The target was a DUF4168 domain-containing protein: MVGCSSSPDPDPTAAIPTVASSEVKSQELKNYAKAVLAIDQNRQGVYEDIQELTKDKDKIVPEINCTQVKTIAALRRNIRDLAVNYCNRSKTIAESHDLTISRFNSITVSAQSDQKLQRRIHNELVRLQQN

The starting binder was a nanobody, numbered sequentially along its chain: EVQLVESGGGLVQPGGSLRLSCAASGSTFRFYSMAWYRQAPGKGRELVAGIDFFRSTKYADSVKGRFTISRDNAKNTLYLQMNSLRPEDTAVYYCAFSEGLTVTPDSRVYWGQGTLVTVSS

Computed backbone of the complex, before any changes:
């Protein structure tokens, strides 16, 4: 899971609300696909930076899940700083495409299990890359 | 349409490390899920690790903590970092490309040619 949360909610067990494919309108889907592409481009650089900070470059680089605050807080300080920066930039990117980070995360989580939504997102991503 | 070419296999001693690479062609590569499978002689093909477009990962229990899957969308390349190798990791490793943004059991799977990993003292 790649989405970001900036919520001050202290409840680490709160579930991310899901959305049905029909609740994601065409323009919102397009905005989501643009945000996902921009976040993906940024994510690659962050993982390279984390790998550089590891003394043994063969070591496992931790997965960054911005919706799981405890996992971010548990990272080593220098890796945690990169993860927090990545999560903040991801929030900014989503907002620049008219999505709250909460809504972005709901669409991302829903796409993990909703094949209709997944296909719609995939098609839009392909269209954006062909331009 | 999709071509997958694995590399990085070889002979290594127990406890050693290898890094497998899988180069994929096509401008839409990064919108698909990718996985590594392996097949030991006389055995069925088993999933080793998968990574979806969202970079969510899955691992076989036998490799958790030792293997790391990753993808570099800028280079259209899938990697498998294999640490603490054991003789039972000996197999032909296959790169697999799945239609869809997530790895599912019912996705159509395209296979590479395979790269041999031998762990032997």

All structures and changes in binding described here were computed, not measured.

The first variant put leucine in place of Asp52, a binder CDR2 residue that only grazed the target's Gln112. Were it adopted, the prediction ran, the target would be held more weakly than by the parent, the best design so far. No reliable pose emerged, so the contacts offered no explanation.

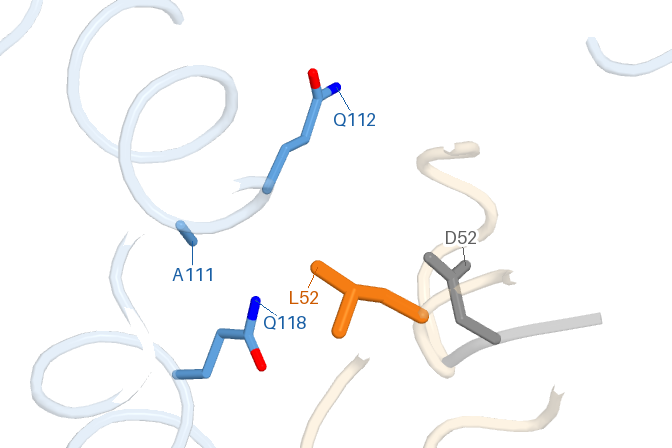
Leucine (orange) in place of Asp52 (gray), with target residues Ala111, Gln112 and Gln118 in blue. Here and below, any dashes link polar atoms that lie close in one sampled model; the text counts only contacts that most of the models share.

Next came threonine in place of Gly100 in CDR3, which lightly touched the target's Gln118. This was predicted to be a far better binder, and it became the parent. The threonine also just brushed Gln118, while the binder's Gln81 gained contact with target Lys59. Threonine permits fewer backbone shapes than glycine and may have steadied the loop.

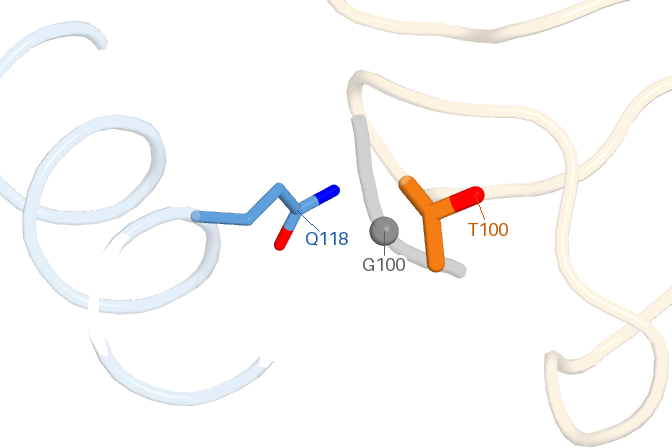
Threonine in place of Gly100, beside target Gln118.

Threonine was then tried in place of the binder's Asp52, still at the edge of target Gln112. The variant was expected to bind far less strongly than the parent. It could not be placed with confidence; perhaps the aspartate helped to shape CDR2.

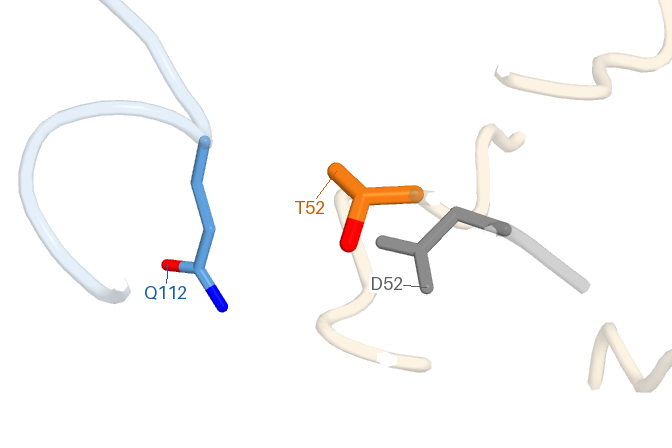
Threonine in place of Asp52, with target Gln112.

In CDR1, serine went in place of Thr28, which had no lasting contact with the target. The serine form gripped more tightly in the model and was carried forward. Ser28 grazed target Gln129, and the binder's Phe31 lost a backbone hydrogen bond to target His122. These changes did not explain the gain.

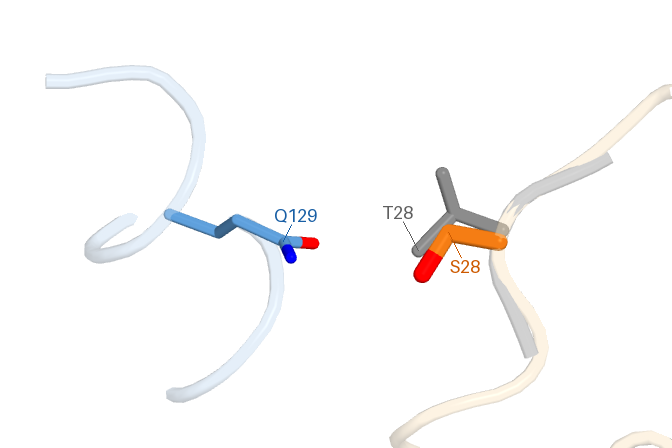
Serine in place of Thr28, near target Gln129.

Arginine in place of Phe31 changed a CDR1 residue that lay against the target's Leu37, Leu125, Val126 and Gln129. The prediction classed this substitution as strongly affinity-reducing. Arg31 found no stable partner, the binder shifted, and its Arg30 lost a salt bridge to target Asp40. A charged side chain probably suited this largely hydrophobic patch poorly.

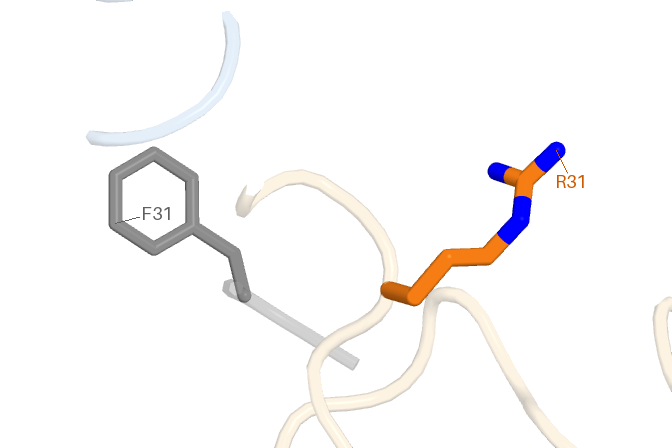
Arginine in place of Phe31, with the parent laid onto the variant's pose.

The following variant had aspartate in place of Glu99, a CDR3 residue in slight contact with target His122. It was a much weaker predicted hit than the parent. Asp99 kept that contact, but others disappeared, including binder Thr68 against target Ile60. Since the charge was unchanged, the shorter reach may have been responsible.

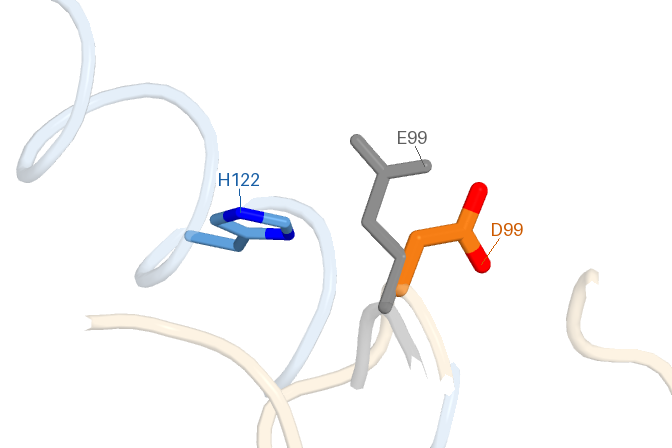
Aspartate in place of Glu99, beside target His122.

Histidine was put in place of Arg55 in CDR2. The arginine had hydrogen-bonded to target Gln44 and rested against Tyr47 and the like-charged Arg43. With this substitution, the target was expected to be held about equally tightly, and the parent was retained. His55 touched target Arg43 and hydrogen-bonded to Glu63, while the binder's Thr57 lost its own bond to that glutamate. Relief of charge repulsion may have balanced the lost contacts.

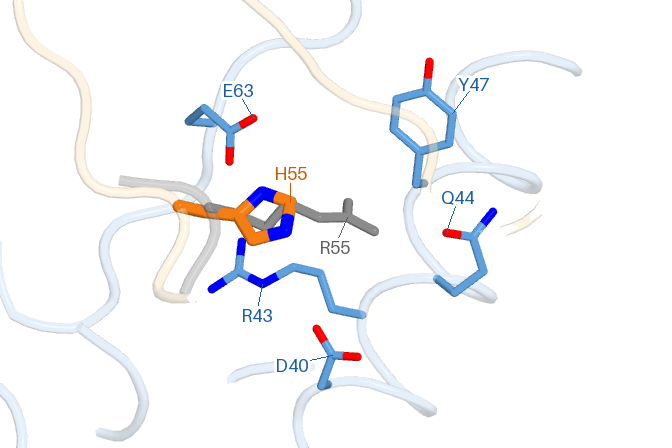
Histidine in place of Arg55, among target Asp40, Arg43, Gln44, Tyr47 and Glu63.

Tyrosine in place of Thr102 enlarged a CDR3 residue that sat against target Gln112 and Gln118, hydrogen-bonding to the latter. The computed result was a far poorer binder than the parent. Tyr102 reached target Ala111 and bonded to the backbone of Thr108, but the Gln118 bond was gone, and binder Phe53 left target Leu125. The ring probably could not reproduce threonine's close fit.

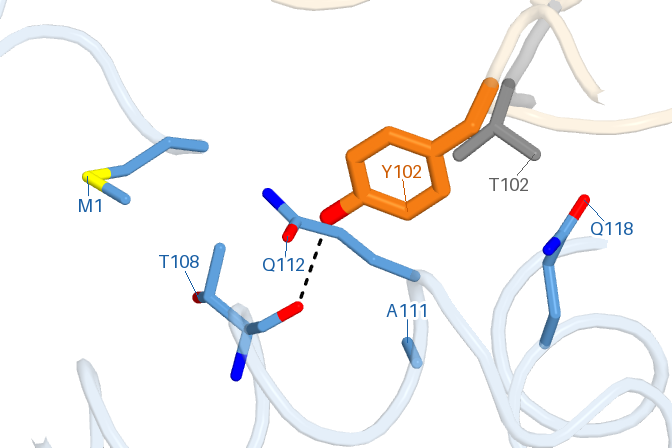
Tyrosine in place of Thr102, with target Thr108, Ala111, Gln112 and Gln118.

Tyrosine also went in place of Phe53 in CDR2, which contacted target Val36, Asp40 and Leu125 and made a backbone hydrogen bond to Arg43. This variant was predicted to bind far less strongly. Its pose was uncertain, but the added hydroxyl may have been costly to bury against valine and leucine.

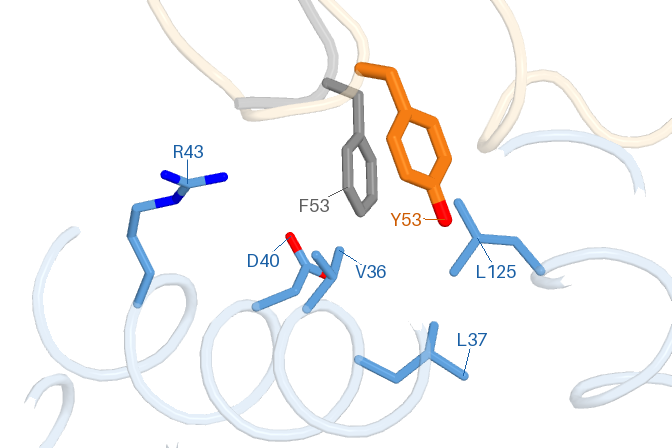
Tyrosine in place of Phe53, with target Val36, Leu37, Asp40, Arg43 and Leu125.

Tyrosine in place of the binder's Phe31 added a hydroxyl to the ring lying on target Leu37, Leu125, Val126 and Gln129. The modelled grip of this form was looser than the parent's. Tyr31 made no steady contact, and in the shifted pose the binder's Tyr32 met target His122, Leu125 and Gln129. As with arginine, the patch seemed to prefer a wholly nonpolar side chain at position 31.

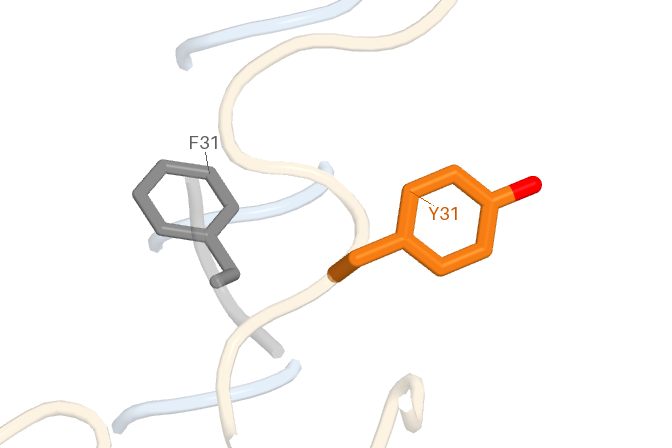
Tyrosine in place of Phe31, with the parent superimposed on the variant's pose.

Glutamate in place of the binder's Phe53 brought an acid to the site formed by target Val36, Asp40, Arg43 and Leu125. The substitution was classed as sharply reducing predicted affinity. No dependable pose was found. Like tyrosine, glutamate was probably too polar here, and Asp40 may also have repelled it.

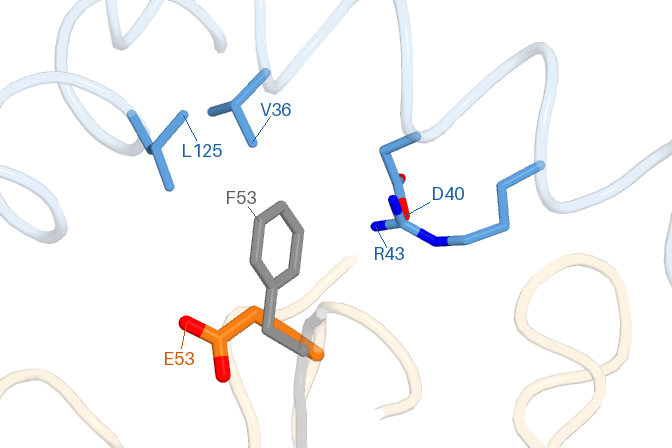
Glutamate in place of Phe53, laid onto the parent's pose beside target Val36, Asp40, Arg43 and Leu125.

Glycine in place of the binder's Asp52 removed the side chain from a residue that skimmed target Gln112. This binder was a far weaker hit by prediction. Gly52 had no regular partner, and nearby binder residues Arg55 and Thr57 lost contacts with target Tyr47 and Glu63, respectively. That was consistent with aspartate organizing the loop.

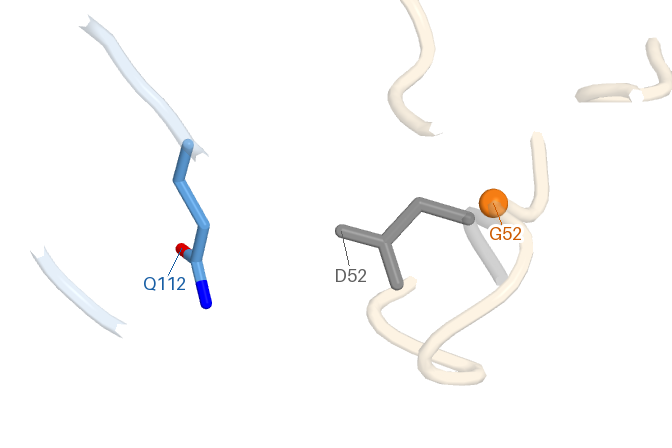
Glycine in place of Asp52, near target Gln112.

Asparagine went in place of Thr104, a CDR3 residue that brushed target Gln115 and Gln118. If it were adopted, the target was expected to be held more weakly. Asn104 retained only the light touch on Gln115, a difference too small to explain the outcome with confidence.

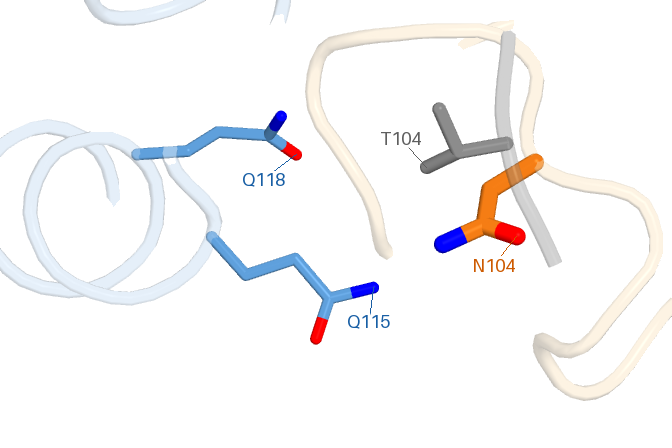
Asparagine in place of Thr104, with target Gln115 and Gln118.

Asparagine was next put in place of the binder's Thr102, the neighbour of target Gln112 and hydrogen-bond partner of Gln118. The model made this a much poorer binder than the parent. Asn102 merely grazed target Gln115, the pose moved, and binder Phe31 and Phe53 came away from target Val126 and Val36, respectively. Together with the tyrosine result, this suggested that threonine's compact shape mattered beyond its ability to hydrogen-bond.

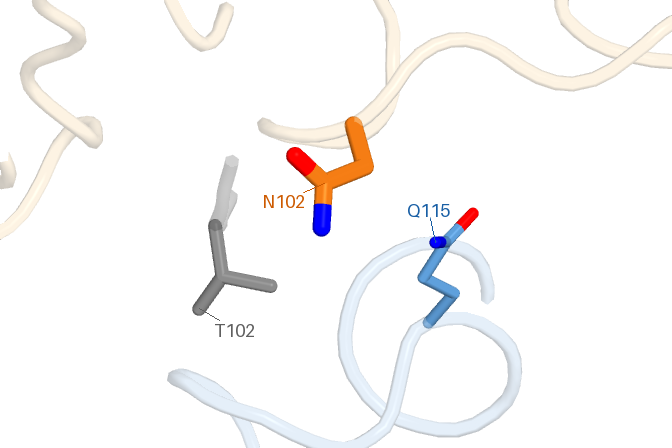
Asparagine in place of Thr102, near target Gln115, with the parent laid onto the new pose.

Proline in place of Val103 altered a CDR3 position with no steady target contact. The variant was predicted to bind more strongly and became the parent. Pro103 also stayed clear of the target, but binder Phe54, Gln81 and Thr104 gained packing against target Ala111, Ile60 and Gln115, respectively. Some contacts were lost, including hydrogen bonds to target Arg43 and Gln44. Proline may have fixed the loop in a favorable shape.

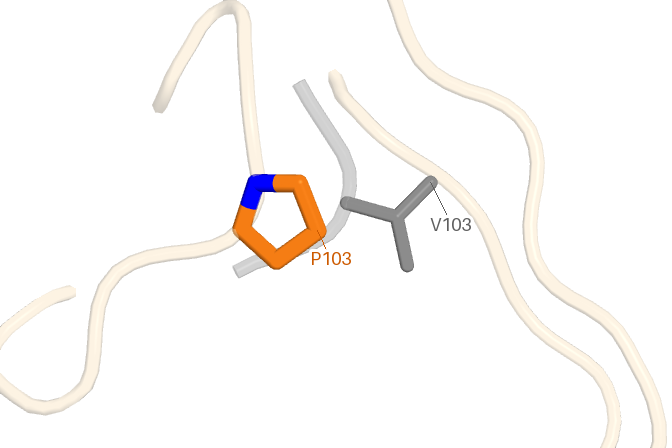
Proline in place of the binder's Val103.

On this new parent, threonine was again tried in place of Asp52, which still scarcely reached target Gln112. The threonine form gripped less tightly in the model. Thr52 kept the faint contact, and binder Arg55, Ser56 and Asn73 gained hydrogen bonds to target Gln44, Gln112 and Asp40, respectively. The contacts therefore did not account for the loss.

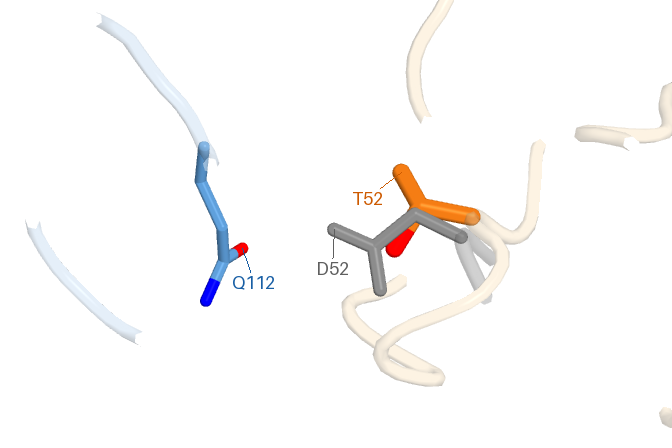
Threonine in place of Asp52, beside target Gln112.

Glutamine went in place of Leu101 in CDR3, which nestled against target Gln118, Ile121, His122 and Leu125 and bonded to Gln118 through its backbone. The computed classification was strongly affinity-reducing. The variant had no trustworthy pose; a polar amide was probably a poor match for the surface that leucine had covered.

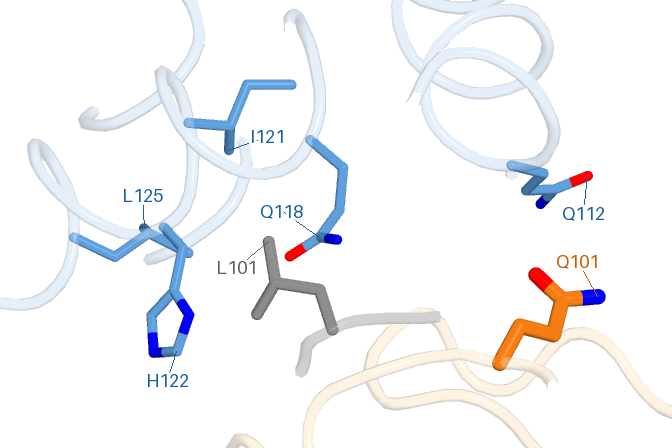
Glutamine in place of Leu101, laid onto the parent's pose with target Gln112, Gln118, Ile121, His122 and Leu125.

Phenylalanine in place of the binder's Leu101 offered a larger hydrophobic group to that same stretch of target helix. The resulting binder was a far weaker predicted hit than the parent. Phe101 kept the backbone bond to target Gln118 but lost the packing, and the shifted pose drew binder Phe31 off target His122 and Val126. The site apparently required leucine's shape as well as its nonpolar character.

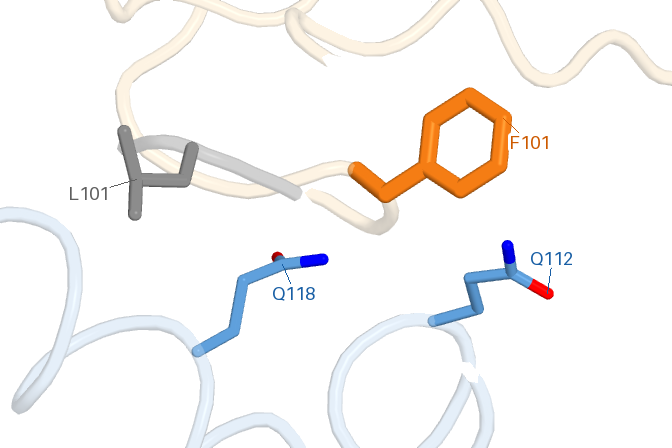
Phenylalanine in place of Leu101, near target Gln112 and Gln118, with the parent laid onto the new pose.

The best design carried serine in place of Thr28, threonine in place of Gly100 and proline in place of Val103, and was predicted to bind far better than the starting nanobody.

Its sequence was: EVQLVESGGGLVQPGGSLRLSCAASGSSFRFYSMAWYRQAPGKGRELVAGIDFFRSTKYADSVKGRFTISRDNAKNTLYLQMNSLRPEDTAVYYCAFSETLTPTPDSRVYWGQGTLVTVSS

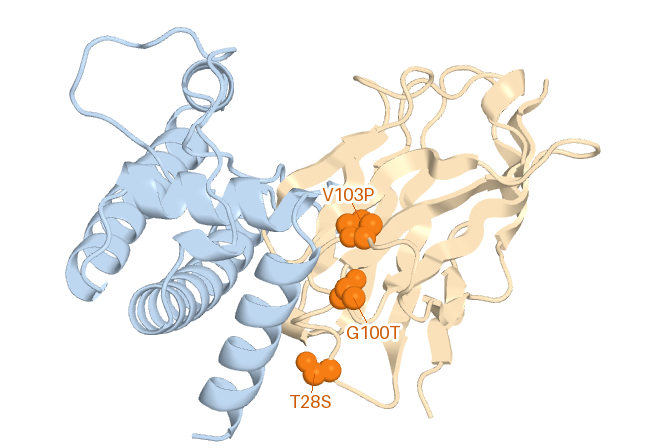
The final complex, with the target pale blue, the binder pale orange and the substituted side chains as orange spheres.

Overall, the predictions favored a hydrophobic core against the target's helices: binder Phe31 on target Leu37, Leu125 and Val126; binder Phe53 on target Val36 and Leu125; and binder Leu101 on target Ile121, His122 and Leu125. Around this core, binder Phe54 covered target Thr108, Ala111 and Gln112, and framework residues rested on target Gln44, Tyr47 and Ile60. Binder Arg30 and Arg55 formed salt bridges with target Asp40 and Glu63, although histidine had served about as well at position 55 in an earlier parent.

Within the binder, the predictions argued against polarity or charge at positions 31, 53 and 101, and against aromatic bulk at 101 or 102. They favored keeping Thr102, along with Asp52, Glu99 and Thr104, even though those three hardly touched the target. The predicted gains came from loop positions beside the core: a small serine at 28, and threonine at 100 and proline at 103, which may have held CDR3 in shape.